Target, a RelE/ParE family toxin of a type II toxin-antitoxin system from Chloroflexota: MPTYEVLLRRRAEKQLDRVPYADHLRIVQALLALQDEPRPAGCRKLFDAIYRIRVGAYRIVYKVDDEKKQVVVGKIARRREDTYKGIGGLFQ

Starting nanobody, numbered sequentially rather than by an antibody scheme: DVQLQASGGGSVQAGGSLRLSCVASQNIDRFLYMGWYRQVPGSQRERVALIAYEYTEYAGSVEGRFTISRDNAKNSIYLQMNNLKPEDSAVYYCRATQRGSYWGQGTQVTVSS

Predicted starting complex, target first:
Amino acid sequence: MPTYEVLLRRRAEKQLDRVPYADHLRIVQALLALQDEPRPAGCRKLFDAIYRIRVGAYRIVYKVDDEKKQVVVGKIARRREDTYKGIGGLFQ
Amino acid sequence: DVQLQASGGGSVQAGGSLRLSCVASQNIDRFLYMGWYRQVPGSQRERVALIAYEYTEYAGSVEGRFTISRDNAKNSIYLQMNNLKPEDSAVYYCRATQRGSYWGQGTQVTVSS
Repeated sequence: MPTYEVLLRRRAEKQLDRVPYADHLRIVQALLALQDEPRPAGCRKLFDAIYRIRVGAYRIVYKVDDEKKQVVVGKIARRREDTYKGIGGLFQ
Repeated sequence: DVQLQASGGGSVQAGGSLRLSCVASQNIDRFLYMGWYRQVPGSQRERVALIAYEYTEYAGSVEGRFTISRDNAKNSIYLQMNNLKPEDSAVYYCRATQRGSYWGQGTQVTVSS
């Protein structure tokens, strides 16, 4: 029954606003699915409690807090713009 | 700061209908998602329906009977509840999520046999 709360950091919120209409719904659906399963099949653990999922050409980087039942999305970016430098700072 | 005001609860006989409304103090297009939750005494609050842009989702127990909708011009979401059953009786809360989570005050729905 318990589900996770999915929250967007400011960077991720702005990145979602820039996603083209054709990809926008797929990304929103993937974010909402994290409420019920924060570590879906095909997710990749980057380090600590930080994970990445792929949605078409996009990568979504998020942090999971199992105690608070929260998923905090730090980055939504295209594969070619997908760099892991500074990932720890996305959630500070 | 975001304020949410839920209304439209009441008493109805089984098989009846009610429509809940939730008005936000700011543009609702800023939220990742909004939704309706319900709680009966002694239980955890459960998600009933969720709307995010064009996407909607329902708890299995209400699918086909409840419809969530949004009106950006009125900064509102709604929950149309048809074919109500006694097990739908609960306090219903609206919620909005962006960088934080915001809750409205509850509105009581009571369905009698």

The site on the target combines a strand, E5 to L8, with two helical stretches. One carries R10, E13 and L16. The other runs from Y21 to D36, with a hydrophobic face including L25, V28, L31 and L32. The nanobody initially sets CDR1 against the strand and target L32, CDR2 along the longer helix, and CDR3 near the strand and E13.

None of these binders has been made or assayed, so every structure and binding effect is a prediction. Each trial applies its swaps to the parent, the best design so far.

Trial 1 makes R95->K/T97->Q in CDR3 and ranks worse. In the parent, binder R95 forms a salt bridge with target E5, while binder T97 only grazes the strand. The variant has no reliable pose to inspect. Lysine keeps the charge but shortens the reach, and glutamine needs more room than threonine, so either could be responsible.

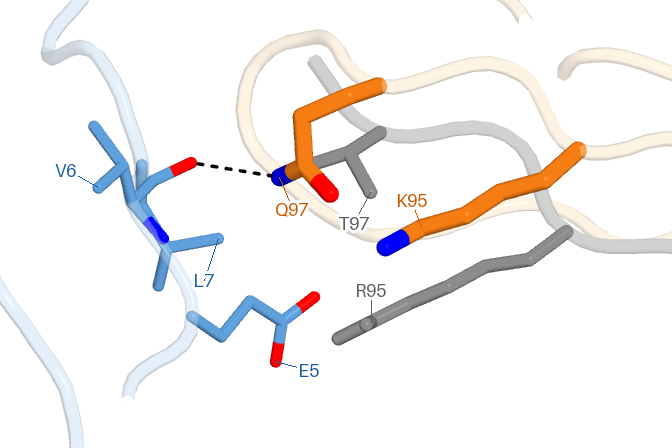
R95->K/T97->Q beside target E5, V6 and L7, with old side chains gray, new ones orange and target residues blue. The close-ups each come from a single predicted structure, whose polar contacts are dashed; the discussion ignores those that don't recur across predictions.

Trial 2, E57->R/Q98->S, improves predicted binding. Binder E57 in CDR2 has no lasting contact, whereas arginine forms a salt bridge with target D36, plausibly turning an unfavorable charge into a complementary one. In CDR3, serine gives up glutamine's contacts with target E13 but keeps the backbone hydrogen bond to target L8. Binder Y33 also gains a hydrogen bond to the target's V6 backbone. Both swaps enter the parent.

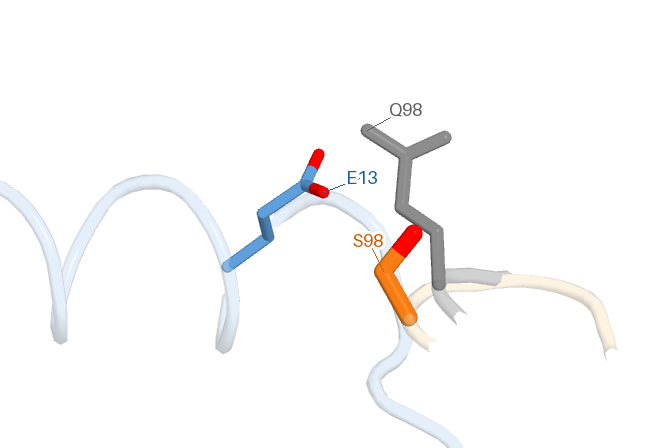
Q98->S with target E13.

With Y33->W/R99->Y, trial 3 underperforms in silico. In CDR1, tryptophan packs against target V6, L31 and L32 but loses tyrosine's hydrogen bonds to V6 and Q35. In CDR3, tyrosine removes a like-charge pairing with target R10, along with the salt bridge to E13. Binder S98 also loses its backbone bond to target L8. The new packing and hydrogen bonds apparently do not repay these losses.

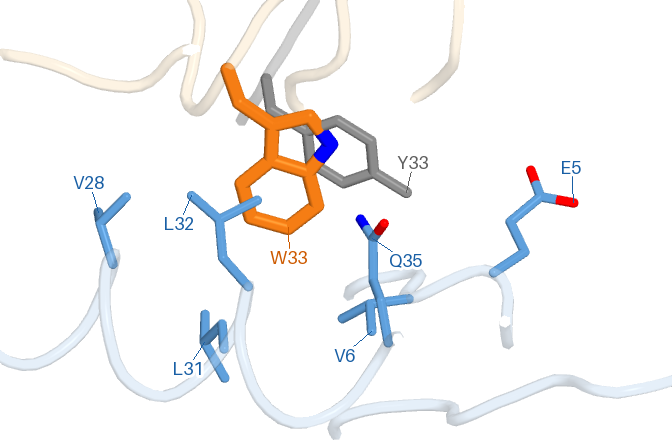
Y33->W among target E5, V6, V28, L31, L32 and Q35.

Trial 4 pairs L32->Y/R95->K for a predicted gain. Binder L32 in CDR1 packs against target L8, V28 and L31. Tyrosine trades V28 for L16 and hydrogen-bonds to the target's V6 backbone, a bond that binder Y33 now gives up. A ring with a polar tip seems well suited to a hydrophobic patch bordered by a strand. Binder K95 keeps the salt bridge to target E5, which shifts suspicion in trial 1 toward T97->Q. Both swaps are carried forward.

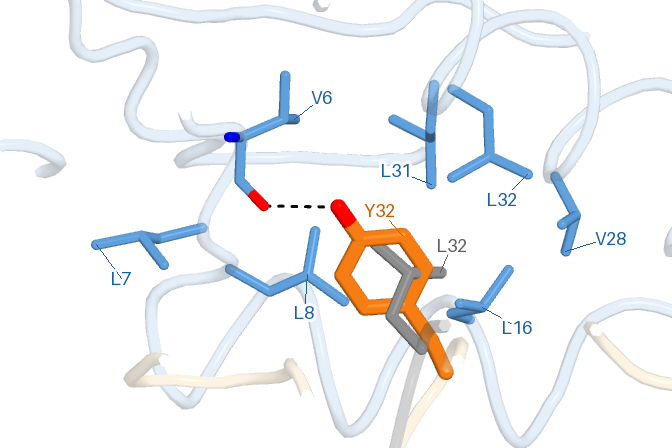
L32->Y among target V6, L7, L8, L16, V28, L31 and L32.

In trial 5, Y55->F/R99->Y ranks far worse. The parent's Y55 in CDR2 lies across target L25, Q29 and L32, and its R99 forms a salt bridge with target E13. Phenylalanine drops the hydroxyl at the first position and tyrosine drops the charge at the second. No dependable pose emerges, though R99->Y has now appeared in two losses.

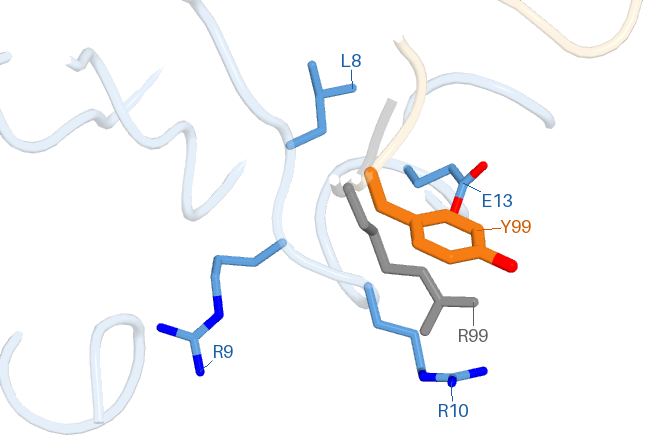
R99->Y near target L8, R9, R10 and E13.

Trial 6 introduces Y33->R/G100->E, and predicted binding is greatly reduced. Binder R33 looks attractive, since it keeps tyrosine's contacts with target L32 and Q35 and adds a salt bridge to E5. Position 100 in CDR3 only brushes target L7 before and after, while binder R99 stops packing on target E13. These contacts hardly explain so large a drop. The loop may need glycine's flexibility, or position 33 its ring.

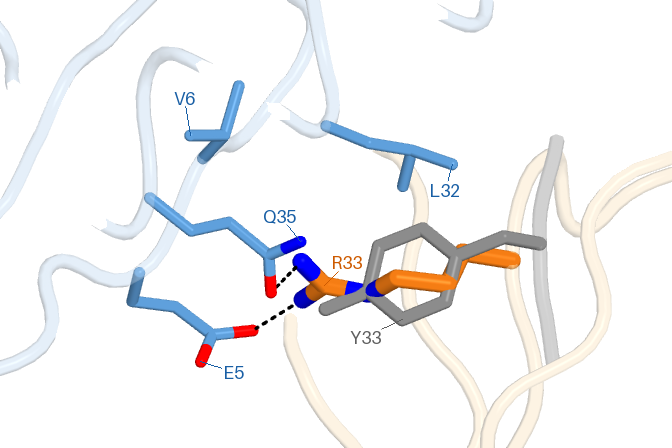
Y33->R with target E5, V6, L32 and Q35.

Trial 7, Y32->D/S98->Y, brings a large predicted loss. In the parent, binder Y32 rests among target L8, L16 and L31, and binder S98 hydrogen-bonds to target L8 and E13. The variant cannot be placed with confidence. Aspartate would put a charge among leucines, which is usually costly, and tyrosine may crowd the backbone pairing at 98.

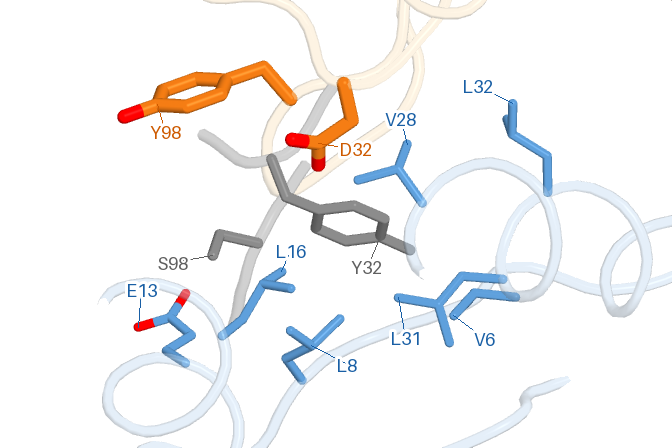
Y32->D/S98->Y with target V6, L8, E13, L16, V28, L31 and L32.

Y53->L/T97->Y, in trial 8, ranks far below the parent. Binder Y53 in CDR2 packs on target H24, and binder T97 hydrogen-bonds to target E5 in this parent's model. Again the pose is uncertain. Leucine may reach H24 poorly, but this is also the second loss with a larger residue at 97, which suggests limited room beside the strand.

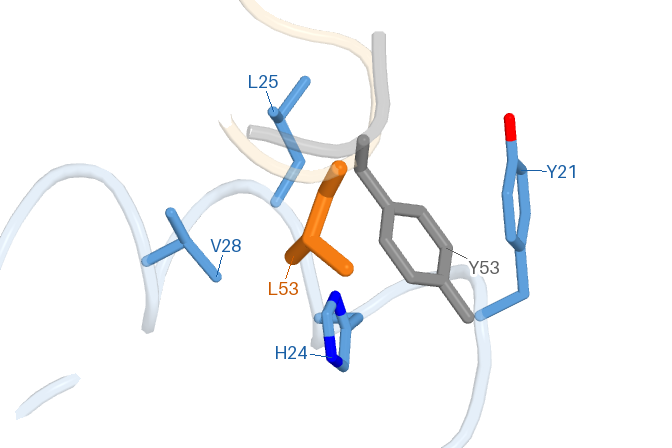
Y53->L laid onto the parent's pose, with target Y21, H24, L25 and V28.

Trial 9 tests Y32->L/S98->K, and predicted binding is reduced. Leucine at binder position 32 packs on target L8 and V28, giving up L16, L31 and the V6 backbone bond, which binder Y33 takes over. Binder K98 keeps the backbone bond to target L8 and adds salt bridges to E13 and D17. Exposed salt bridges compete with water, so they may be poor compensation for the tyrosine's packing.

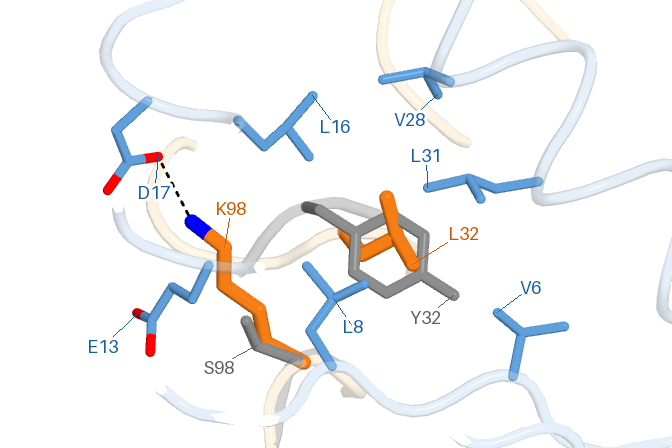
Y32->L/S98->K with target V6, L8, E13, L16, D17, V28 and L31.

Trial 10 combines L50->M/K95->R and strongly underperforms in silico. Methionine in CDR2 packs on target L32, which the leucine only skims, and arginine retains the salt bridge to target E5. The contacts offer no explanation for the loss, and conservative chemistry is evidently no guarantee of a similar prediction.

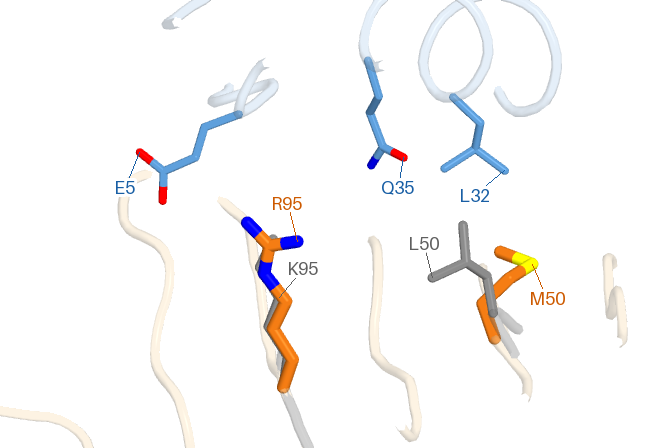
L50->M/K95->R with target E5, L32 and Q35.

For trial 11, Y55->D/S98->A is predicted to destabilize the complex severely. No trustworthy pose remains. Aspartate replaces the ring covering target L25, Q29 and L32 with a short, charged group, probably a poor partner for those leucines. Alanine removes the hydroxyl that bonds to target E13, so it may share the blame.

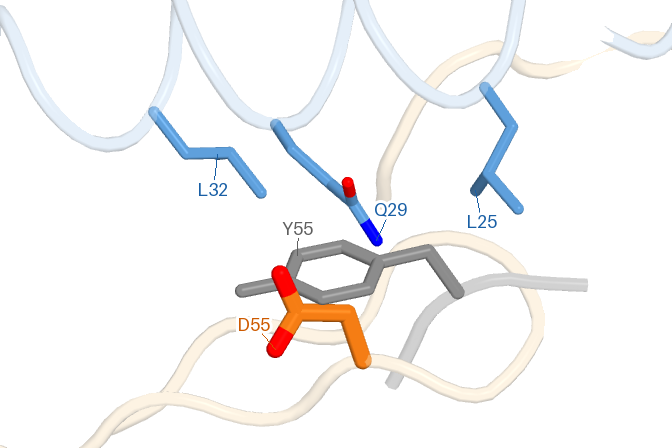
Y55->D facing target L25, Q29 and L32.

Trial 12 makes S98->A/S101->Q, both in CDR3, and also ranks far worse. Alanine keeps the backbone bond to target L8 but loses the hydrogen bond to E13. Glutamine loses serine's hydrogen bond to target E5 and makes only glancing contact, while binder Y32 slips off target L16. The two small hydroxyl side chains may help hold the loop against the target, although their contributions cannot be separated.

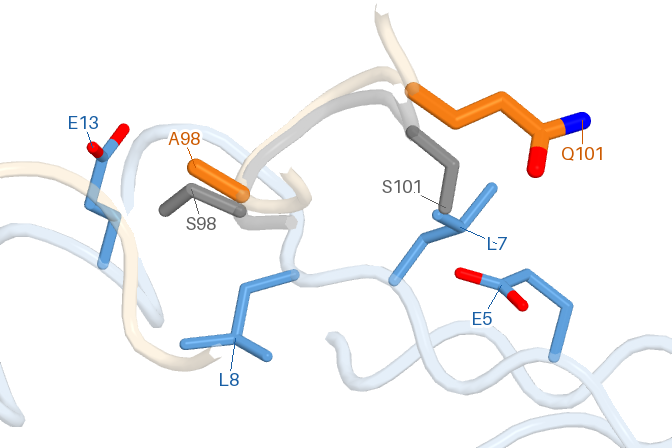
S98->A/S101->Q with target E5, L7, L8 and E13.

The swaps in trial 13, Y32->L/S98->Q, give a predicted loss. Both restore starting residues. Binder Q98 keeps the backbone bond to target L8 and packs on E13, but lacks serine's hydrogen bond to it. Binder L32 again loses target L16 and L31, and binder Y33 again takes over the bond to target V6. Seeing the same pattern as in trial 9, with a different residue at 98, strengthens the case for tyrosine at 32.

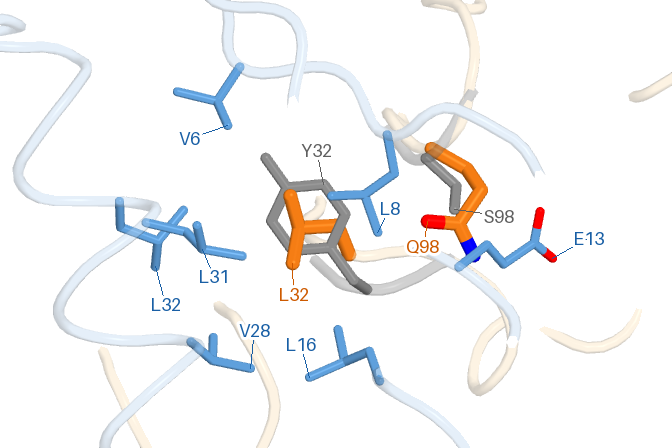
Y32->L/S98->Q with target V6, L8, E13, L16, V28, L31 and L32.

Trial 14, Y53->R/E54->D in CDR2, outperforms the parent in silico. Arginine packs on target H24 as tyrosine does, so that contact does not require a ring. Aspartate keeps glutamate's hydrogen bond to target Y21 and adds packing against it, perhaps because the shorter side chain sits more snugly. The contact changes are modest and do not say which swap matters more. Both join the parent.

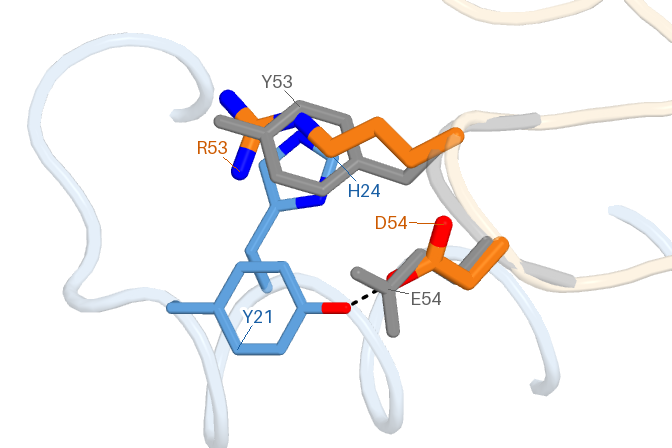
Y53->R/E54->D with target Y21 and H24.

In trial 15, L50->I/Y55->R sharply reduces predicted binding. Both parent residues pack on target L32, and binder Y55 also covers target L25 and Q29. The variant has no well-defined pose. Isoleucine branches closer to the backbone than leucine, and arginine brings charge and flexibility to a largely hydrophobic surface, so either could disturb the fit on the helix.

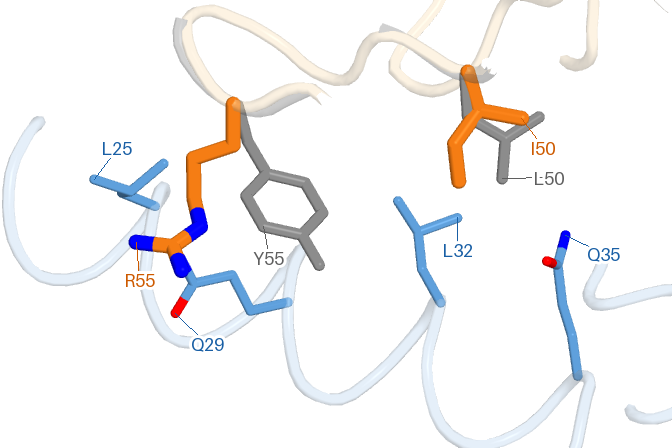
L50->I/Y55->R laid onto the parent's pose, with target L25, Q29, L32 and Q35.

Trial 16 applies D54->E/T97->V and leaves predicted binding essentially unchanged. Glutamate keeps the hydrogen bond to target Y21 without the extra packing, and valine grazes the strand just as threonine does. Size thus seems to matter more than the hydroxyl at binder position 97. Tolerance of E54 also hints that R53 supplies the gain in trial 14, though the valine could mask a cost. The parent stays.

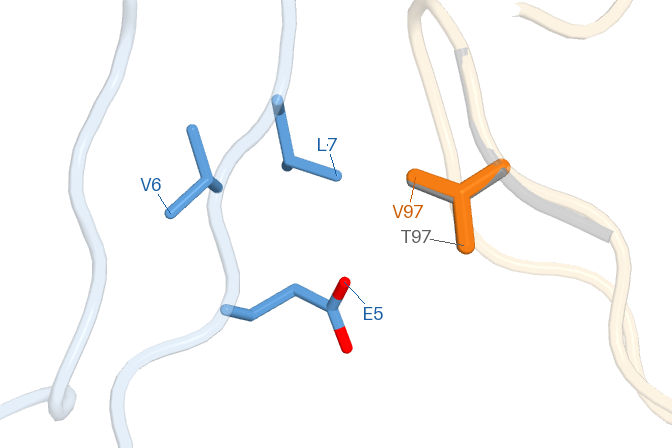
T97->V beside target E5, V6 and L7.

Trial 17 repeats Y55->F/R99->Y on the newer parent, with another large predicted loss. Binder Y55 still covers target L25, Q29 and L32, while binder R99 here packs on target R10 and E13 without a salt bridge. The variant again lacks a credible pose, so the loss of that bridge is unlikely to be the whole explanation.

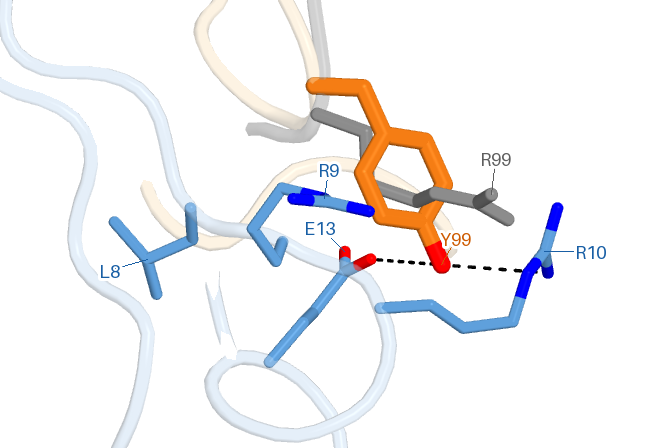
R99->Y with target L8, R9, R10 and E13.

Trial 18, R30->N/Y55->H, ranks much worse. Binder R30 in CDR1 makes only marginal contact with target E13, whereas histidine puts a smaller, more polar ring where tyrosine spans target L25, Q29 and L32. The variant's placement is uncertain. Position 55 is the likelier cause, since every variant that alters it fails to find a reliable pose, although each carries a second swap.

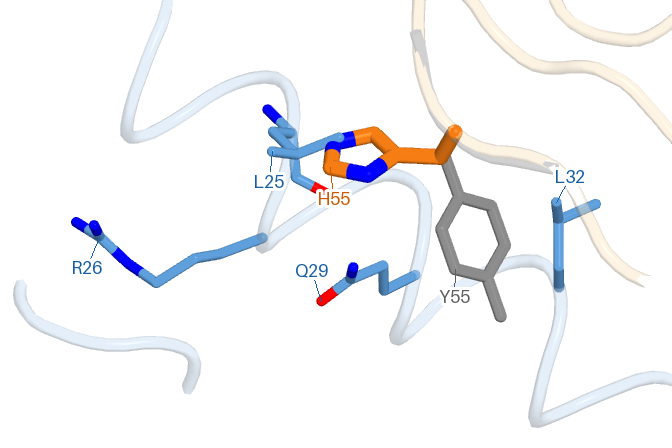
Y55->H laid onto the parent's pose, with target L25, R26, Q29 and L32.

The best design is the one from trial 14. It carries L32->Y/Y53->R/E54->D/E57->R/R95->K/Q98->S, ranks far better than the start, and has a confidently predicted interface.

Its sequence: DVQLQASGGGSVQAGGSLRLSCVASQNIDRFYYMGWYRQVPGSQRERVALIARDYTRYAGSVEGRFTISRDNAKNSIYLQMNNLKPEDSAVYYCKATSRGSYWGQGTQVTVSS

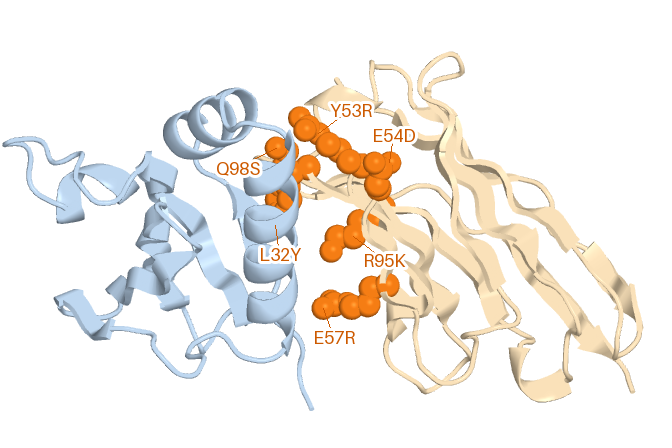
The whole final complex, with the target pale blue, the binder pale orange and the side chains that differ from the start as orange spheres.

For this target, the predictions favor a hydrophobic center with well-placed polar contacts around it. At the center, binder Y32 packs among target L8, L16 and L31 while bonding to the V6 backbone. Binder Y33, L50 and Y55 gather around target L32, with Y33 also bonding to target E5 and Q35, and Y55 extending over L25 and Q29.

Around the edge, the preferred design meets target D36 and Q35 with binder R57 and framework R47, and target E5 with binder K95 and S101. Binder S98 pairs with the target's L8 backbone and bonds to E13, beside binder R99. Arginine at 53 suits target H24, and either acidic residue at 54 can bond to target Y21.

The predictions argue against replacing the tyrosines at 32, 33 and 55, especially with charged residues, and against enlarging 97, 100 or 101. Changes to L50 and R99, and departures from S98, also appear only in losses. Because the swaps always come in pairs, these are warnings rather than verdicts on single residues, and an added salt bridge does not by itself promise better predicted binding.